# Designing a minibinder for a Gibberella zeae carrier domain

The target is the carrier domain of nonribosomal peptide synthetase 4 from Gibberella zeae.

Target sequence: TDTTFVGQLLRKIWASVLRIPDESKLSGRSFISLGGDSIMAMQVMSRCRDHSIQLTMRDIMSGKSISDLVTLIEKEG

Starting binder: PSRAVRELLEEFRRFFERNGAKAAEEVFRELENSLAESNEDFVYEALHKLAPVYERMETSDPEVIAEFARLMRRLQRFL

This is the structural model for those sequences.
């Protein structure tokens, strides 16, 4: 799977769920640091599953940036 | 897991029972057999496994939605 595609997808999902329309503000930040909580994380998990991407609550809430998550997904994919 | 986390999980169990979410019983069996080594690891596992059970309920009842959100936020506080 193209890493550019997965990263773009995650940025769109996070922007939508966190209600941060400027995707450049997500760079290098964790979901929690951007104001995410477990309810929002649930929505991220659901949206990712719709695209055959499986992330855990730990993956989303444990301080990883989108770049870290792309690396994780590629390593396990 | 700590006593406080176990008591909160019982509240989740009663919530799902009241709402007829029978899929929750398998998740609670898995949590009882969890190999998590810390309270935090257990909480991540619980959050991960309970959310899909709730999503499958597809409820639009605002009281049910609010109750689940409160339970999830309480569980999150143990992280």
């Amino acid at each position: 799977t193209d890493t550019t595609f997965v990263g773009q997808l995650l940025r769109k999902i996070w922007a939508s769920v966190l209600r941060i329309p400027d995707e450049s503000k997500l760079s290098g930040r964790s979901f929690i640091s951007l104001g995410g909580d477990s309810i929002m994380a649930m929505q991220v998990m659901s949206r990712c599953r719709d695209h055959s991407i499986q992330l855990t609550m730990r993956d989303i809430m444990s301080g990883k940036s989108i770049s870290d998550l792309v690396t994780l997904i590629e390593k396990e994919g | 897991p700590s006593r406080a986390v176990r008591e909160l999980l019982e509240e989740f169990r009663r919530f799902f029972e009241r709402n007829g979410a029978k899929a929750a019983e398998e998740v609670f069996r898995e949590l009882e057999n969890s190999l998590a080594e810390s309270n935090e690891d257990f909480v991540y596992e619980a959050l991960h496994k309970l959310a899909p059970v709730y999503e499958r309920m597809e409820t639009s009842d605002p009281e049910v939605i609010a109750e689940f959100a409160r339970l999830m936020r309480r569980l999150q506080r143990f992280l």

Every structure and every effect on binding here is computed, not measured.

## Where helices 3 and 4 meet the target

Under L47I + M72Q, predicted binding is severely impaired relative to the reference, the best design so far, which for now is the starting binder. There, L47 on helix 3 rests against the target's M57, and M72 on helix 4 against its I39. The candidate has no reliable pose, and either mutation could be responsible.

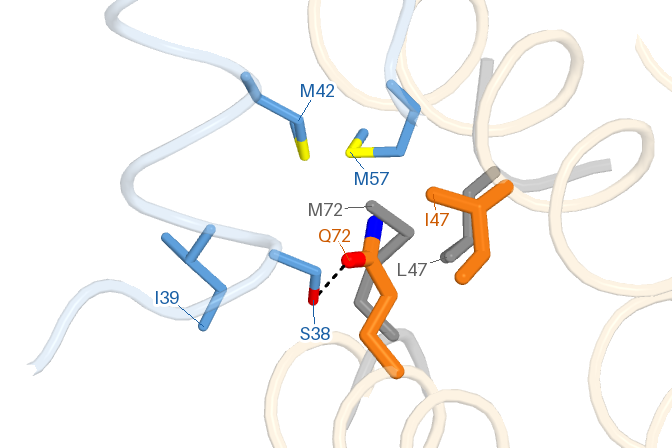
M72Q and L47I near target S38, I39, M42 and M57, with old side chains in gray, new ones in orange and target residues in blue. The close-ups each come from a single predicted structure, whose polar contacts are dashed; the text goes by what most predictions agree on, which may be fewer bonds.

Introducing L47V + Q76D sharply lowers predicted affinity and leaves the pose uncertain. The original Q76, on helix 4, lies against target D37, S38 and M61 and hydrogen bonds to S38's side chain and backbone. Aspartate is shorter and may repel D37, while valine offers M57 less surface than leucine.

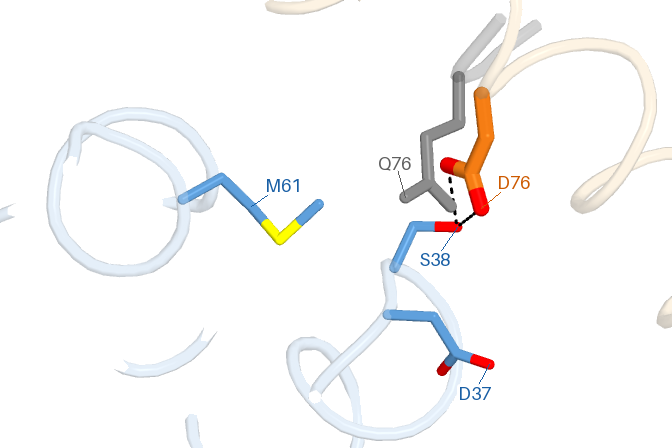
Q76D beside target D37, S38 and M61.

With Y44W, the target is expected to be bound less well than by the reference. The tryptophan, on helix 3, keeps tyrosine's contacts with target M57 and R58 and adds M61, but the binder's H48 loses target M45. The larger ring may shift how the helix sits.

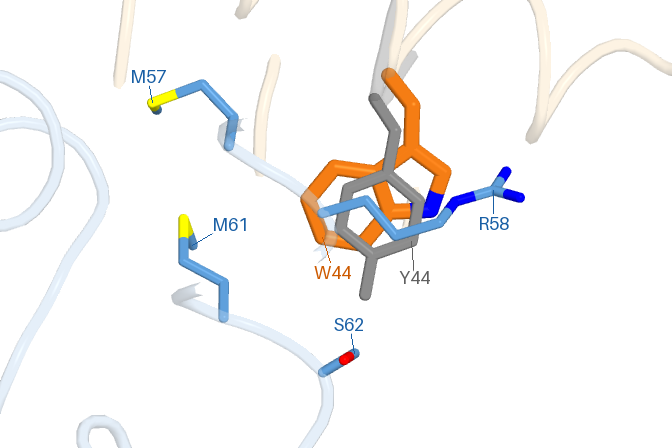
Y44W among target M57, R58, M61 and S62.

The set D41S + L47G + Y54F is predicted to fall far short of the reference, with no dependable pose. All three sit on helix 3. Serine cannot reproduce D41's salt bridge with target R58, glycine has no side chain to offer M57, and phenylalanine removes the hydroxyl from a ring that touched M42. Their effects cannot be separated.

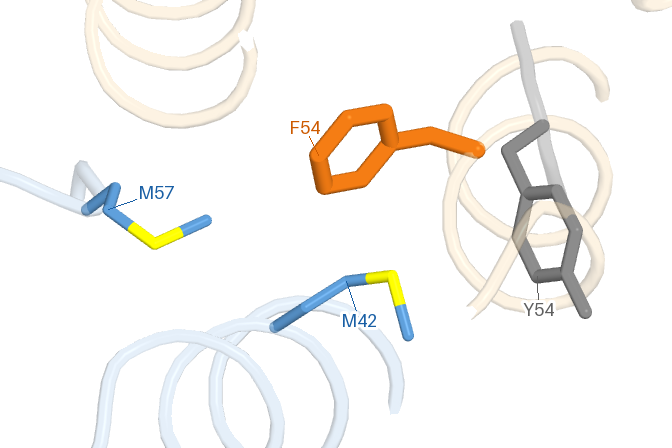
Y54F with target M42 and M57.

## Along the face of helix 3

The H48D + E58Q variant's predicted affinity increases, and it becomes the reference. H48 lay against target M45, T56 and M57. Aspartate gives up M45 but hydrogen bonds to M57's backbone, and the binder's M72 gains contact with target M42. A short hydrogen bond acceptor plausibly suits this spot, although E58Q, in a binder loop with no lasting target contact, may also contribute.

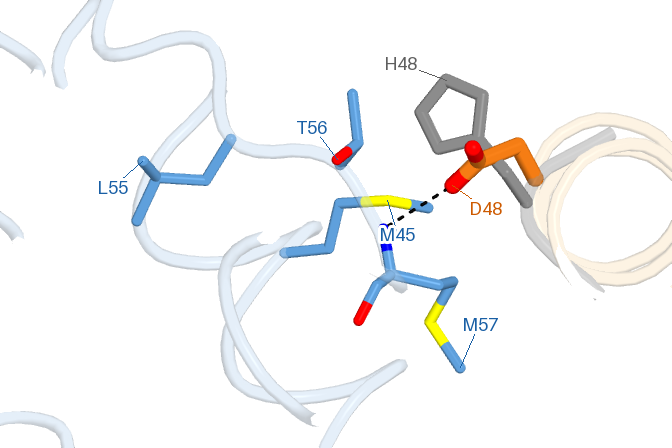
H48D near target M45, L55, T56 and M57.

Modelled binding under D41T + E55Y is greatly impaired. E55, on helix 3, only grazes target M42 in this reference, whereas tyrosine contacts M42 and S46 and hydrogen bonds to the backbone of M42 and Q43. But T41 hardly reaches target R58, and the lost salt bridge may outweigh those additions.

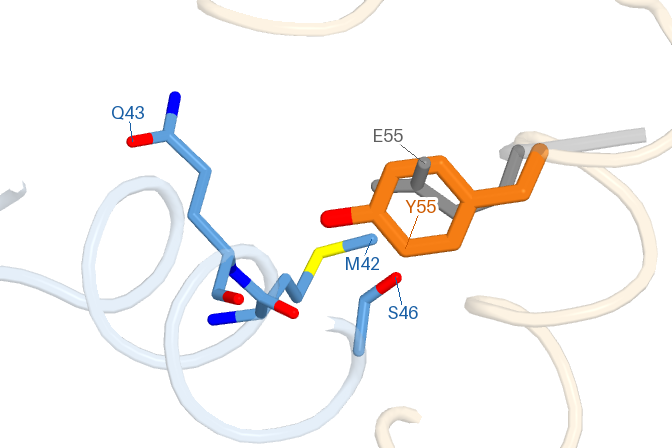
E55Y beside target M42, Q43 and S46.

Introducing Y44W + A51W causes a large drop in predicted affinity, and no convincing pose emerges. Y44 lay against target M57 and R58, and A51, on helix 3, against M42. Tryptophan at 44 has already been unfavorable alone, and a spot filled by alanine's methyl group may have no room for another.

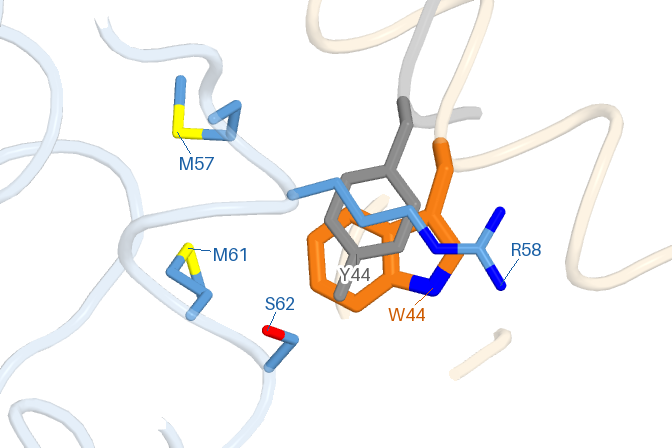
Y44W with target M57, R58, M61 and S62.

After E40K + D41N, the target should be bound more weakly, according to the prediction. E40, on helix 3, brushed target R58, while lysine makes no lasting contact. N41 trades the R58 salt bridge for a hydrogen bond. The binder's Y44 also loses target M57, and Q76 its packing against S38. Removing two negative charges beside an arginine is a likely cause.

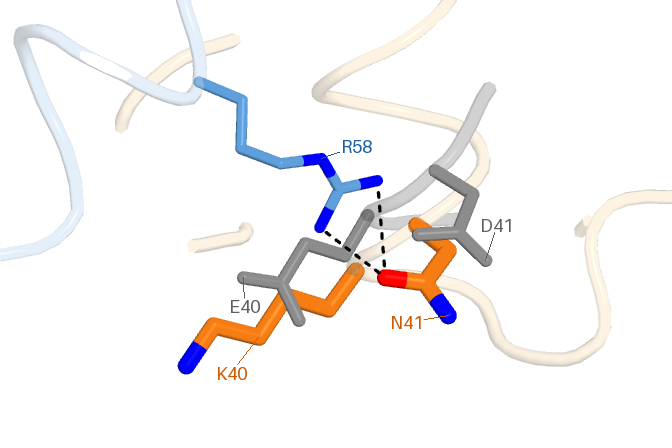
D41N and E40K next to target R58.

## Around the target's S38 and M61

The pair R73I + Q76I is computed to underperform the reference by a wide margin, without a trustworthy pose. On helix 4, R73 formed a salt bridge with target D37, and Q76 hydrogen bonded to S38. Isoleucine's side chain can do neither, so it probably suits this polar patch poorly.

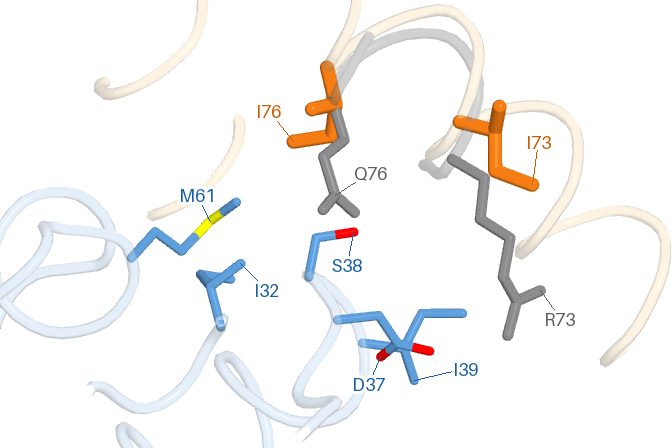
Q76I and R73I near target I32, D37, S38, I39 and M61.

The N33R + Y44F variant's expected affinity decreases. Position 33, on helix 2, has no stable target contact either way. Phenylalanine keeps target R58 but leaves M57 for M61 and S62. The binder's D41 packs more against R58, while M72 loses target S38 and M42. Tyrosine's hydroxyl may help position the ring, though N33R is not tested separately.

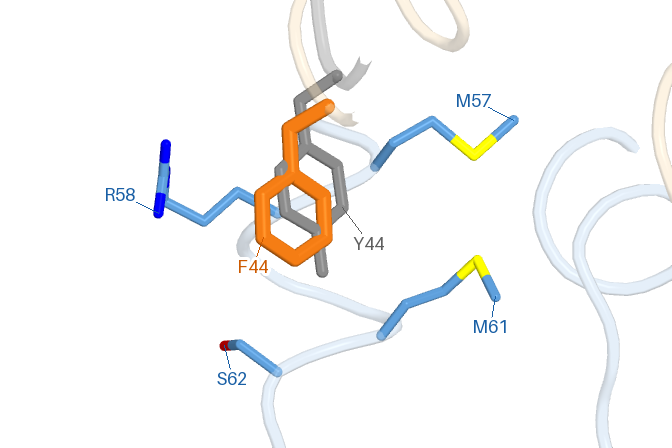
Y44F among target M57, R58, M61 and S62.

Under Y44W alone, now on the reference carrying D48, predicted binding is badly impaired. Tryptophan again adds target M61 to M57 and R58, and again a contact elsewhere goes, this time between binder M72 and target S38. The extra bulk seems to cost more than it brings.

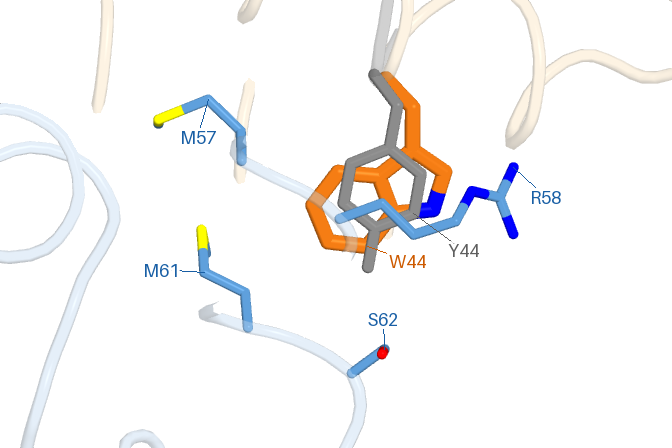
Y44W beside target M57, R58, M61 and S62.

Introducing M72N raises predicted affinity, making this the new reference. Methionine lay against target S38, I39 and M42. The smaller asparagine keeps I39 and hydrogen bonds to S38. Meanwhile, binder L47 gains target M42 and binder L79 gains M61, although R73 loses its salt bridge with D37. This mutation stands alone, and giving the serine a polar partner is a plausible reason for the gain.

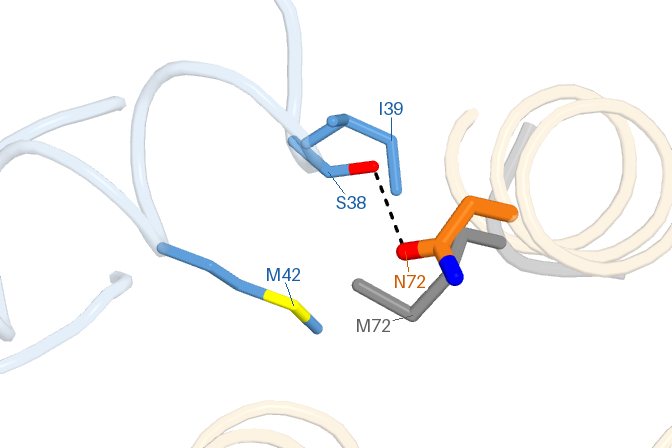
M72N with target S38, I39 and M42.

## The flanks of helix 3

With A21E + P52E + Y54W, the target is predicted to be bound better, and all three mutations carry forward. Positions 21, in a loop, and 52, on helix 3, have no persistent target contact before or after. Y54 has none in the reference either, and tryptophan only skims target M42. The recent contacts of binder L47 with M42 and L79 with M61 disappear. Contacts don't explain this gain, though replacing a proline might steady the helix.

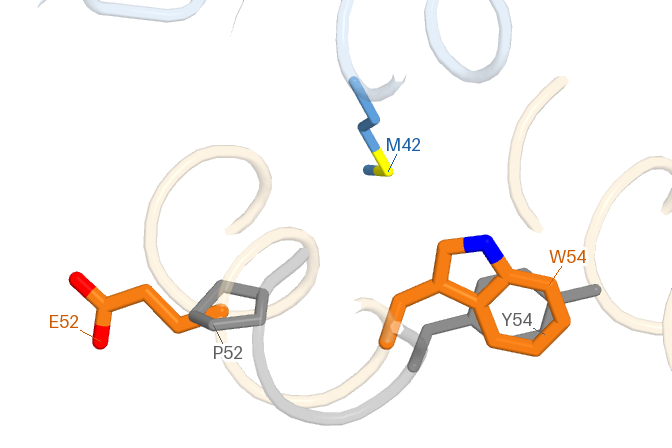
Y54W and P52E near target M42.

The set E40D + Y44W + E55M ranks below the reference in predicted binding. D40 loses glutamate's faint contact with target R58, and W44 once more adds M61. E55 by now hydrogen bonds to target S46 and forms a salt bridge with R49, whereas methionine merely rests against S46. The binder's E52 pairs with R49 instead, apparently without making up for the changes.

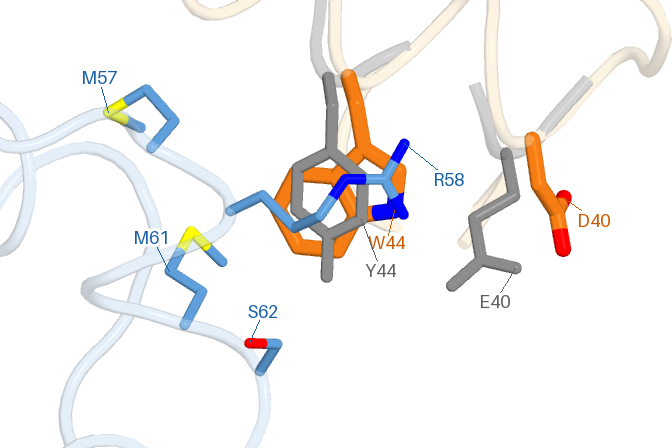
Y44W and E40D with target M57, R58, M61 and S62.

The Y44W + E55M variant's modelled affinity decreases. W44 contacts target M57, R58 and M61, M55 loses glutamate's polar links to S46 and R49, and E52 takes over the salt bridge. The decline therefore does not require E40D. Because Y44W has hurt on its own, the cost of E55M remains unclear.

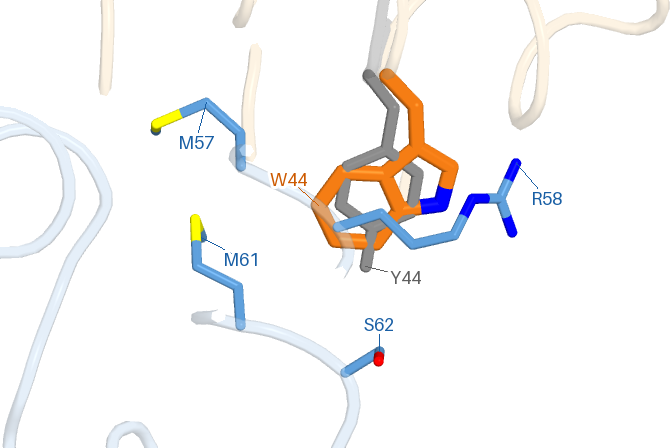
Y44W near target M57, R58, M61 and S62.

Under D41Y + L47M + D48L, predicted binding is heavily impaired and no pose is convincing. Tyrosine lacks D41's charge for target R58, and leucine cannot accept D48's hydrogen bond from the M57 backbone. Methionine also reshapes the side chain where L47 met M57. Losing two polar anchors at once is a plausible explanation.

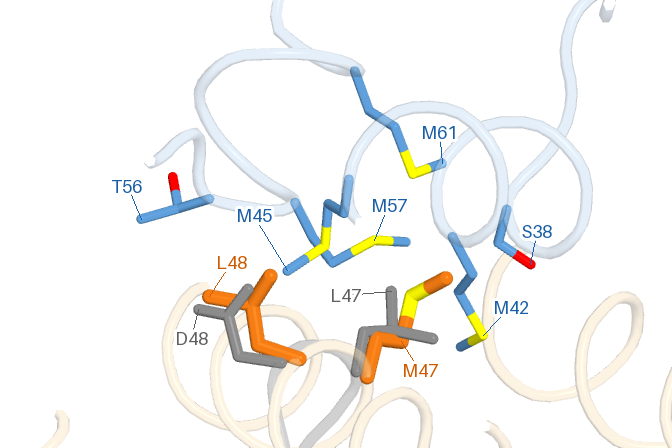
L47M and D48L, with the variant overlaid on the earlier design's pose, near target S38, M42, M45, T56, M57 and M61.

## What this target wants

The best design carries A21E + H48D + P52E + Y54W + E58Q + M72N. It is predicted to bind far better than the starting binder, with a confidently modelled interface.

Final binder: PSRAVRELLEEFRRFFERNGEKAAEEVFRELENSLAESNEDFVYEALDKLAEVWERMQTSDPEVIAEFARLNRRLQRFL

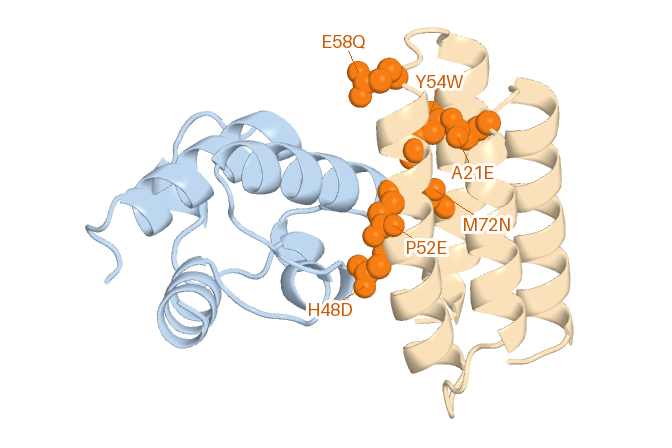
The final complex, with the target in pale blue, the binder in pale orange and side chains that differ from the start as orange spheres.

The predictions favor a snug hydrophobic center. Binder Y44 covers target M57 and R58, L47 meets M57, the small A51 fits against M42 and M45, and F68 covers I39 and M42.

Around that center, they favor matched polar groups. Helix 3 supplies acids: D41 for target R58, D48 for the M57 backbone, and E55 for S46 and R49. Helix 4 supplies the amides of N72 and Q76, both hydrogen bonding to target S38.

The clearest thing to avoid is tryptophan at binder position 44, which fares worse despite touching more of the target. Candidates that replace D41, L47 or Q76, or enlarge A51, also lose ground in the predictions, but those mutations always come with others, so their individual costs are less certain.